Student: The target is a hemerythrin domain-containing protein from Actinomadura, with this sequence: MEAPDRLLAMNAAHAAFRRDLDRLATAAGRADLADPRRRAALLAGWRTFKTQMRKHHQGEDDHIWPRLRERLSGSENALSVLAEMDAEHARLDTLLKAVDDTLETPGQNGVTGGSAPAGRAEVEGAVRELHEALSAHLGHEERDALPLIGMALSDAEWDDVMDAIRASADLAFVAEYLPWLADGATGEELERIETIVPPPFRAVYRQEWRPDYARTDRW

The starting minibinder is: MSELEKKVDKLNEKYIKKSRQKLKIEEKAEDKGRELSAEDRRKIAKLEKEIAELERQMNEIYKIYQ

Co-folded model of the target and the binder:
């Protein structure tokens, strides 16, 4: 390995968000969302994605961005980037709510019901807007915000931030998080993702969390 | 670290056993195309309490590593 993998969890989460956005777009475009099994699968995937994205942004907002603001308080450019991250997270929360409204109550503005062509167009439109905004946000964050971590924090300080983020999540969250990251990942990536949890829990992940996650159809 | 690893291993063995017992009950009802009986619901509720306690104990160990 030619470089330290300080951003393993960050990059794995961003890859998982991009993966799920594509799956969401595909699932939302299916002709028969009225089929209970297809709808249940779409909603299961959506609820996991929503949970993971909100927790991810909460970790950044509560633990990463404040430390960067503190260390980079003399840099107007850094503070401006971090303010943009705040604004983008707020907009994404609004877009998540819009998608959620279309999926949980399709066709609410239409008195005719949720399976009409206009209902599907509303789902697809909300999904498209979220897809575009989140994709742009991930790219912006990767280009302009994530490099600030290496500029401002030593390896030890970054380890402390990551420990605080991990401590903010209980094991029940981790039990879904780790398989969610690994869904669709390759062999090398799978092995690297396991290192996100301490060694005693890697066997728990392989033997219980990952098989349990796979029993629910998502998307 | 060695003692915590042994404790997690023991907790995980029990966790897997209880989880598989619960799954077996659920799969039997699904295979027969019917809802869970009242007896099955009581068995599952007991297993869920036991699983939750095992999860709580593993979570305490997980937080030591943080």
């Amino acid at each position: 390995m030619e470089a330290p993998d300080r951003l393993l969890a960050m990059n794995a989460a961003h890859a998982a968000f991009r993966r799920d956005l594509d799956r969401l777009a595909t699932a939302a475009g299916r002709a028969d969302l009225a089929d209970p099994r297809r709808r249940a699968a779409l909603l299961a995937g959506w609820r996991t994605f929503k949970t993971q994205m909100r927790k991810h942004h909460q970790g950044e907002d509560d633990h990463i961005w404040p430390r960067l603001r503190e260390r980079l308080s003399g840099s107007e450019n850094a503070l401006s980037v971090l303010a943009e991250m705040d604004a983008e997270h707020a907009r994404l929360d609004t877009l998540l709510k819009a998608v959620d409204d279309t999926l949980e109550t399709p066709g609410q503005n239409g008195v005719t019901g949720g399976s009409a062509p206009a209902g599907r167009a509303e789902v697809e439109g909300a999904v498209r807007e979220l897809h575009e905004a989140l994709s742009a946000h991930l790219g912006h964050e990767e280009r302009d915000a994530l490099p600030l971590i290496g500029m401002a924090l030593s390896d030890a300080e970054w380890d402390d931030v990551m420990d605080a983020i991990r401590a903010s999540a209980d094991l029940a969250f981790v039990a879904e998080y780790l398989p969610w990251l690994a869904d669709g990942a390759t062999g090398e990536e799978l092995e690297r993702i396991e290192t996100i949890v301490p060694p005693p829990f890697r066997a728990v992940y392989r033997q219980e969390w990952r098989p349990d996650y796979a029993r629910t159809d998502r998307w | 670290m060695s003692e915590l690893e042994k404790k997690v291993d023991k907790l995980n063995e029990k966790y897997i056993k209880k989880s598989r017992q619960k799954l077996k009950i659920e799969e039997k009802a699904e295979d027969k195309g019917r809802e869970l009986s009242a007896e099955d619901r009581r068995k599952i509720a007991k297993l869920e309490k036991e699983i939750a306690e095992l999860e709580r104990q593993m979570n305490e160990i997980y937080k030591i590593y943080q």

Tutor: All structures and effects on binding here are computed predictions, not measurements.

Student: What does p.Asn59Glu/p.Tyr62Glu do?

Tutor: Binder Asn59 touches target Leu171 and hydrogen-bonds to its backbone, while Tyr62 lies against the target's Leu171, Val174, Pro198 and Phe201. The model rates the variant less likely to bind. In a different pose, Glu59 has no stable partner, and Glu62 touches target Pro199 and forms a salt bridge with Arg202. Two carboxylates probably suit the original hydrophobic patch poorly.

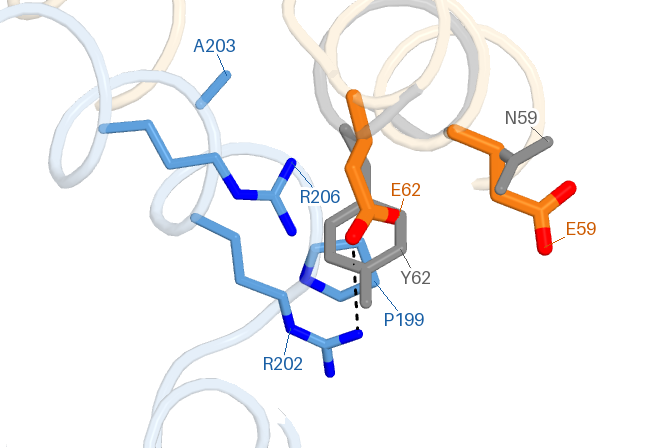
p.Asn59Glu/p.Tyr62Glu near target Pro199 and Arg202, with the old binder overlaid on the new pose, old side chains gray, new ones orange and target residues blue. These views use one predicted model apiece and draw its polar contacts as dashes; only those that persist from model to model count as bonds in the text.

Student: What about p.Glu5Met/p.Tyr62His?

Tutor: Binder Glu5 rests on target Pro200, and Tyr62 covers that hydrophobic patch. Predicted binding becomes far less likely, and no reliable pose emerges. Histidine may be too small and polar, but either mutation could be responsible.

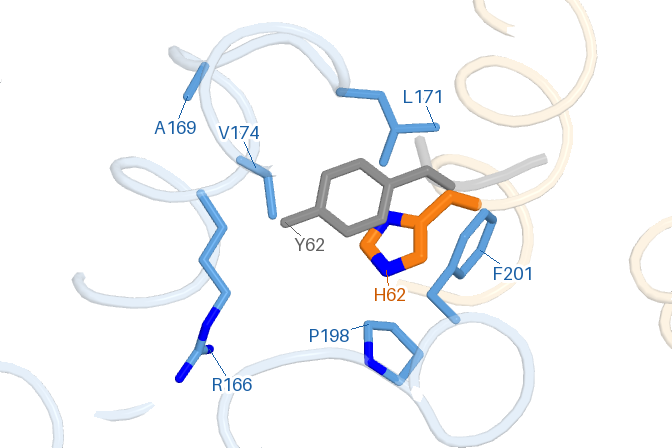
p.Tyr62His overlaid on the earlier pose, near target Leu171, Val174 and Phe201.

Student: And p.Glu5Arg alone?

Tutor: This reverses the charge beside target Pro200. By the model, the design is less likely to bind. Arg5 still touches Pro200, and binder Tyr65 adds contact with target Phe201, so the contacts don't explain the decline.

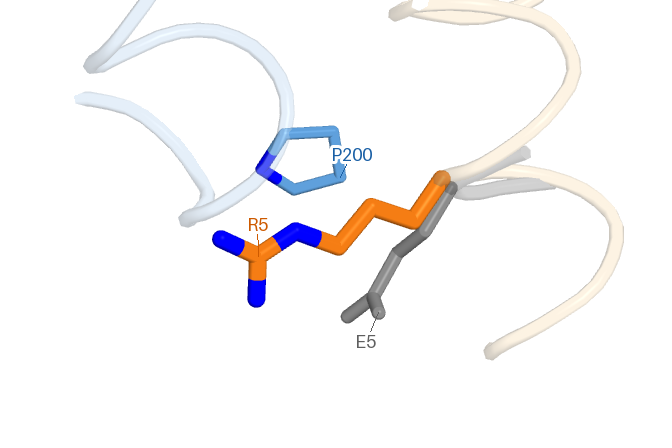
p.Glu5Arg beside target Pro200.

Student: What happens with p.Leu23Glu?

Tutor: Binder Leu23 leans on target Arg215. The modelled chance of binding falls. Although an acid might seem a natural partner for arginine, Glu23 makes no lasting contact. Leucine's nonpolar packing apparently serves better.

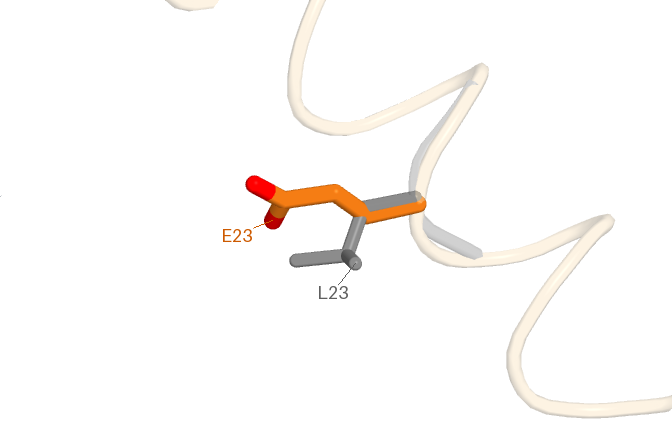
p.Leu23Glu, with the old binder overlaid on the new pose and no target residue close enough to draw.

Student: How about p.Glu5Leu/p.Gln66Met?

Tutor: Glu5 meets target Pro200, and Gln66, at the binder's tip, touches target Arg166 and Ala167. The variant is predicted to be much less likely to bind. With no dependable pose, I can't tell which polar-to-hydrophobic swap matters.

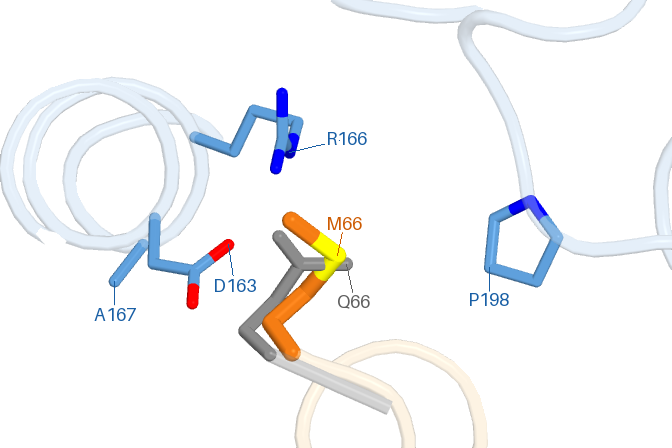
p.Gln66Met near target Arg166 and Ala167.

Student: What does p.Ile16Val do?

Tutor: Ile16, in the binder's first helix, sits against target Gln207. The model finds this design more likely to bind, making it the best design so far. Val16 only grazes target Gln207 and Glu208, while binder Tyr65 gains contact with target Phe201. Less bulk may let the helices settle better, though that Tyr65 contact also appears with Arg5, so it is no explanation by itself.

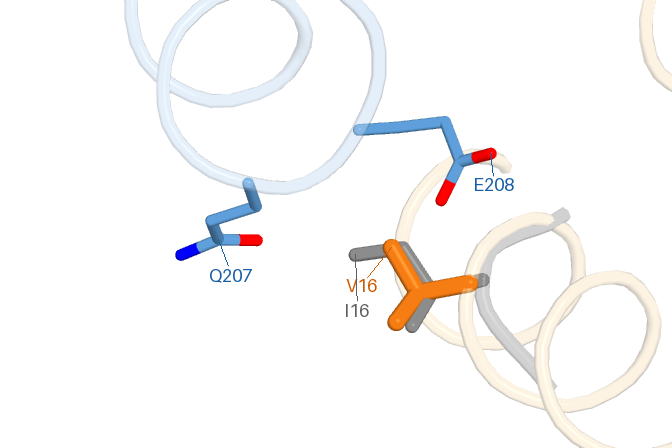
p.Ile16Val beside target Gln207 and Glu208.

Student: With Val16 kept, what about p.Met58Thr/p.Tyr62Trp?

Tutor: Binder Met58 brushes target Leu171, Phe201 and Val204, next to the patch under Tyr62. Binding is far less likely in the prediction, which offers no trustworthy pose. Tryptophan may be too bulky, or threonine may weaken the helix.

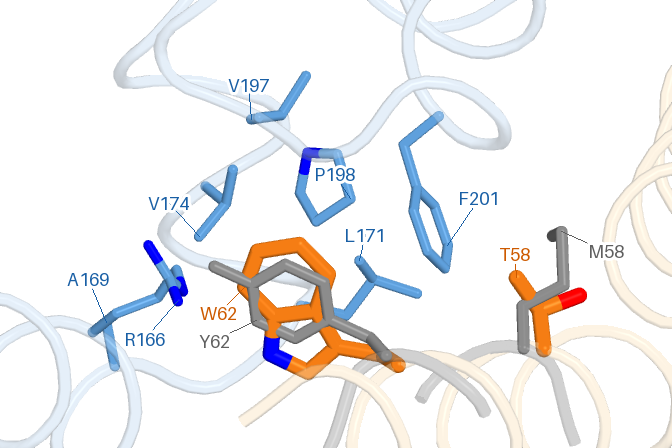
p.Met58Thr/p.Tyr62Trp near target Leu171, Val174 and Phe201.

Student: And p.Asn12Trp/p.Leu23Gln?

Tutor: Binder Asn12 touches target Val204 and hydrogen-bonds to Gln207; Leu23 meets target Arg215. The predicted likelihood of binding drops sharply, and the placement is uncertain. A large ring could crowd position 12, while glutamine could sacrifice nonpolar packing at 23.

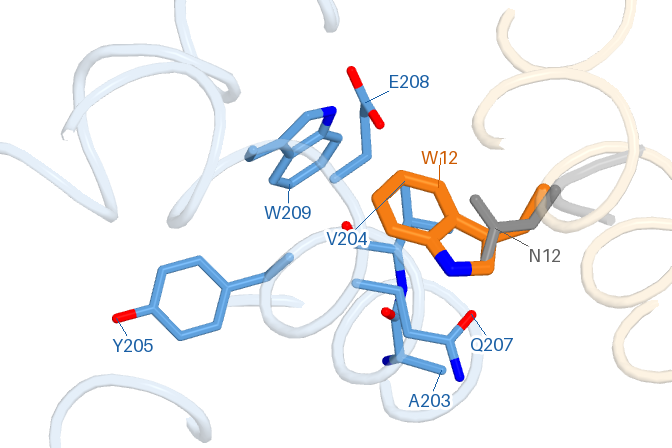
p.Asn12Trp overlaid on the earlier pose, near target Val204 and Gln207.

Student: What comes of p.Lys63Arg?

Tutor: Binder Lys63 hydrogen-bonds to the backbone of target Ala167 and Ala169. Despite keeping its charge, the design is much less likely to bind, by the model. No convincing pose remains. Perhaps arginine's broad guanidinium group fits poorly where this target helix turns into a loop.

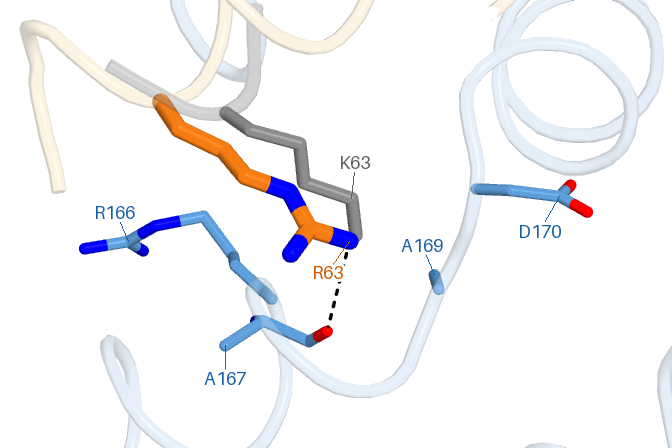
p.Lys63Arg near target Ala167 and Ala169.

Student: What about p.Tyr15Thr/p.Leu23Met?

Tutor: Binder Tyr15 lies on target Val204 and Glu208, and Leu23 on target Arg215. The model considers it about equally likely to bind, so the best design so far stands. Thr15 still reaches Glu208, Met23 retains Arg215, and binder Val16 now presses against target Gln207. The ring at 15 may be dispensable, although the mutations could offset each other.

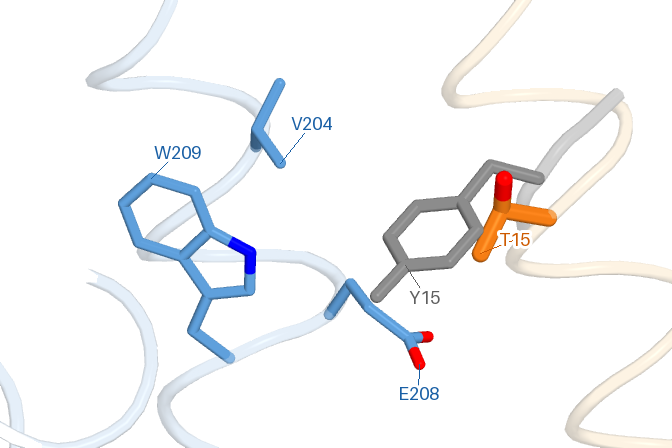
p.Tyr15Thr near target Val204, Glu208 and Trp209.

Student: How does p.Met58Phe/p.Tyr62Met fare?

Tutor: Binder Met58 skims the hydrophobic patch that Tyr62 covers. This pair makes modelled binding far less likely. Phe58 contacts target Leu171, Val174 and Phe201, while Met62 retains only Pro198 and Phe201. The pose shifts, bringing new contacts with target Pro200, Val204 and Trp209, but costing binder Asn12 its bond to Gln207, Tyr15 its contact with Glu208, and Leu23 its contact with Arg215. Moving the ring a turn along the second helix seems to displace the first.

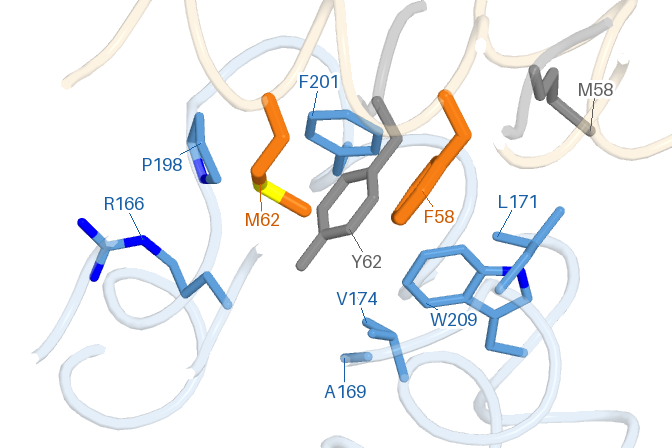
p.Met58Phe/p.Tyr62Met near target Leu171, Val174 and Phe201.

Student: And p.Asn12Phe/p.Tyr15Met?

Tutor: Both binder residues touch target Val204, with Asn12 also bonding to target Gln207 and Tyr15 reaching Glu208. The model judges binding much less likely and cannot place the binder with confidence. Bulk at 12 is again a suspect, though not an isolated one.

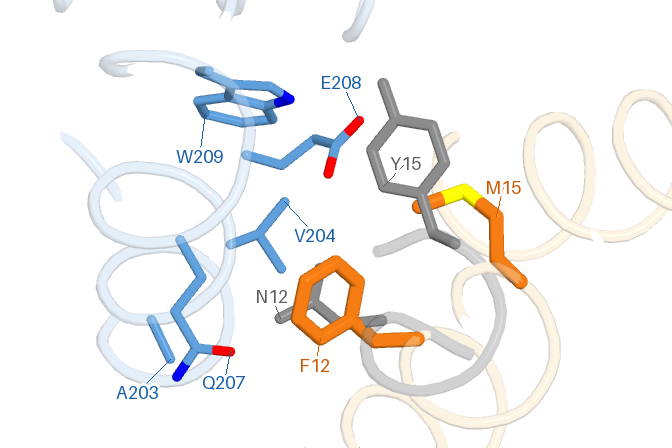
p.Asn12Phe/p.Tyr15Met near target Val204, Gln207 and Glu208.

Student: What does p.Tyr15Phe/p.Ser19Gln do?

Tutor: Binder Tyr15 contacts target Val204 and Glu208, and Ser19 just reaches Glu208. The result is far less likely to bind, according to the model. Without a reliable pose, the cause is unclear. A purely nonpolar ring may suit the acidic neighbor poorly, but glutamine could equally be responsible.

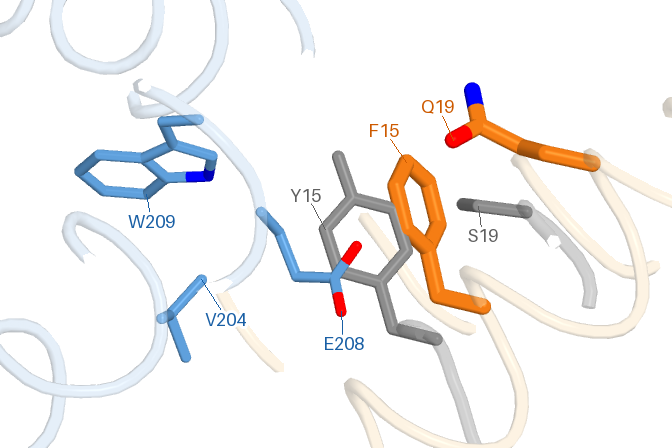
p.Tyr15Phe/p.Ser19Gln near target Val204, Glu208 and Trp209.

Student: What about p.Leu23Pro/p.Tyr62Arg?

Tutor: Binder Leu23 rests on target Arg215, and Tyr62 on the patch around target Phe201. Predicted chances of binding fall steeply, with no credible pose. Proline tends to break helices, and arginine would put charge on a hydrophobic surface, so both plausibly contribute.

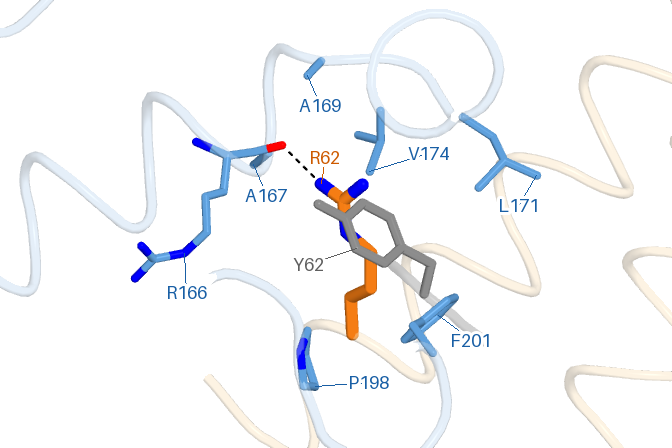
p.Tyr62Arg near target Arg166, Leu171 and Phe201.

Student: And p.Val8Ala/p.Lys63Met?

Tutor: Binder Val8 touches target Pro200 and Phe201, and Lys63 bonds to the target backbone at Ala167 and Ala169. By the model, this variant is more likely to bind, and it becomes the best design so far. Ala8 keeps only Pro200, and Met63 nestles against Ala167. Binder Ser19 and Met58 now contact target Glu208 and Leu171, respectively, while Asn12 loses its bond to target Gln207. Alanine may allow a closer fit, and methionine may avoid having a charge near target Arg166, but their effects can't be separated.

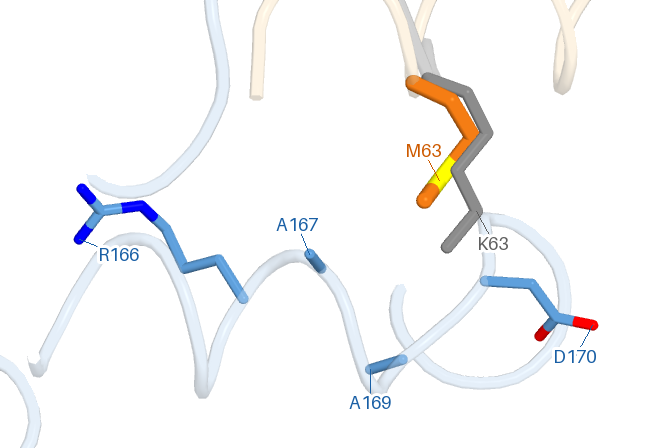
p.Lys63Met near target Arg166, Ala167 and Ala169.

Student: Carrying both forward, what does p.Glu5Val/p.Asn59His do?

Tutor: Binder Glu5 touches target Pro200, and Asn59 holds the backbone of target Leu171. Binding comes out far less likely in the model. Val5 has no consistent partner, while His59 bonds to the backbone of target Ala169 instead and touches Asp170 and Leu171. Binder Tyr15 and Arg20 gain hydrogen bonds to target Trp209 and Gln207, respectively, but Tyr65 loses target Phe201. The new bonds apparently don't compensate for the lost contacts.

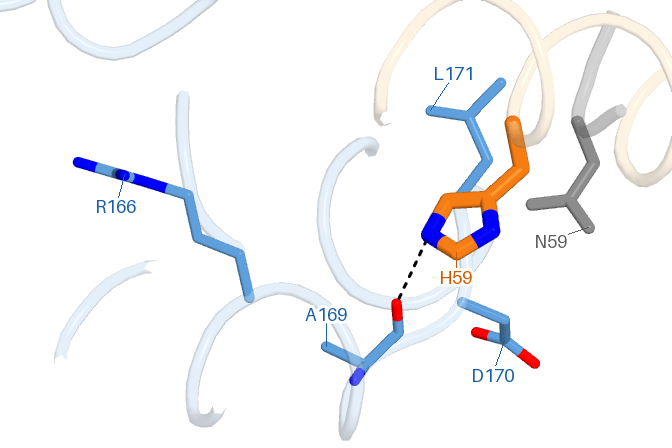
p.Asn59His near target Ala169, Asp170 and Leu171.

Student: How about p.Glu5Asp/p.Ser19Lys?

Tutor: Binder Glu5 sits on target Pro200, and Ser19 against target Glu208. The model makes this design more likely to bind, so both mutations stay. Asp5 preserves the Pro200 contact, and Lys19 touches Glu208 and forms a salt bridge with it, though binder Ile61 loses target Phe201. The charge pair is a plausible reason, but aspartate may contribute too.

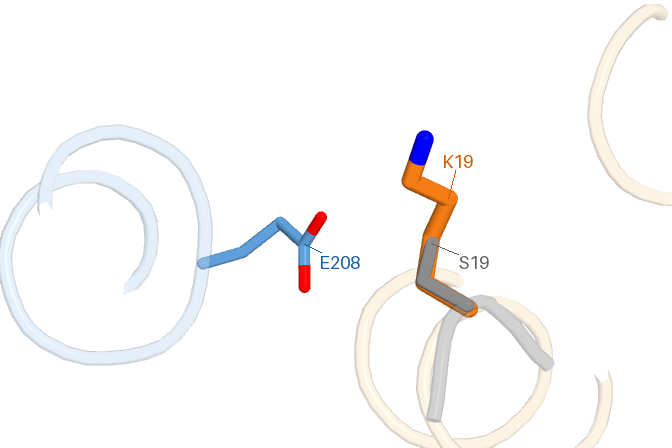
p.Ser19Lys beside target Glu208.

Student: Which design is best overall?

Tutor: That one, carrying p.Glu5Asp/p.Val8Ala/p.Ile16Val/p.Ser19Lys/p.Lys63Met. It is predicted to be far more likely to bind than the starting design, with a confidently modelled interface: MSELDKKADKLNEKYVKKKRQKLKIEEKAEDKGRELSAEDRRKIAKLEKEIAELERQMNEIYMIYQ

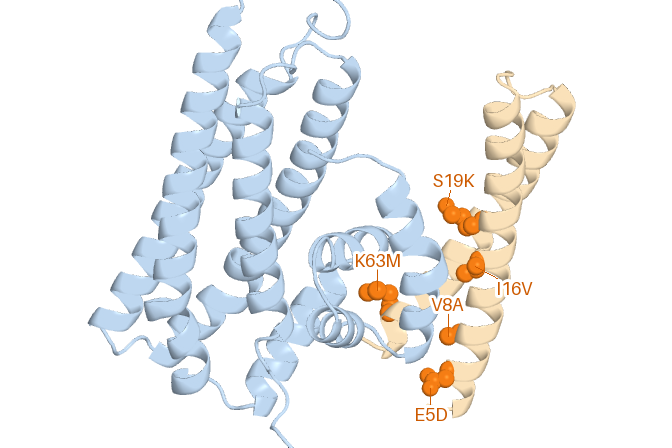
The final complex, with the target pale blue, the binder pale orange and side chains that differ from the start as orange spheres.

Student: So what does this target want from a binder?

Tutor: The predictions favor nonpolar cover for its hydrophobic patch. On the binder's second helix, Tyr62 spans target Leu171, Val174, Pro198 and Phe201, while Tyr65 covers Pro198, Pro200 and Phe201. Binder Met58 and Met63 flank them on target Leu171 and Ala167, and Asn59 bonds to the Leu171 backbone.

On the first helix, they favor compact residues: Asp5 and Ala8 against target Pro200, Val16 against target Gln207, and Asn12, which now bonds to the Pro200 backbone and touches Phe201 and Val204. Binder Tyr15 also touches Val204. Farther along, a positive residue at 19 complements target Glu208, and a nonpolar one at 23 suits target Arg215.

They disfavor arginine at binder positions 5 and 63, and glutamate at 23. Replacing Tyr62 or Asn59, putting rings at 12, or making position 5 hydrophobic also looks risky, though those changes always come paired with another mutation.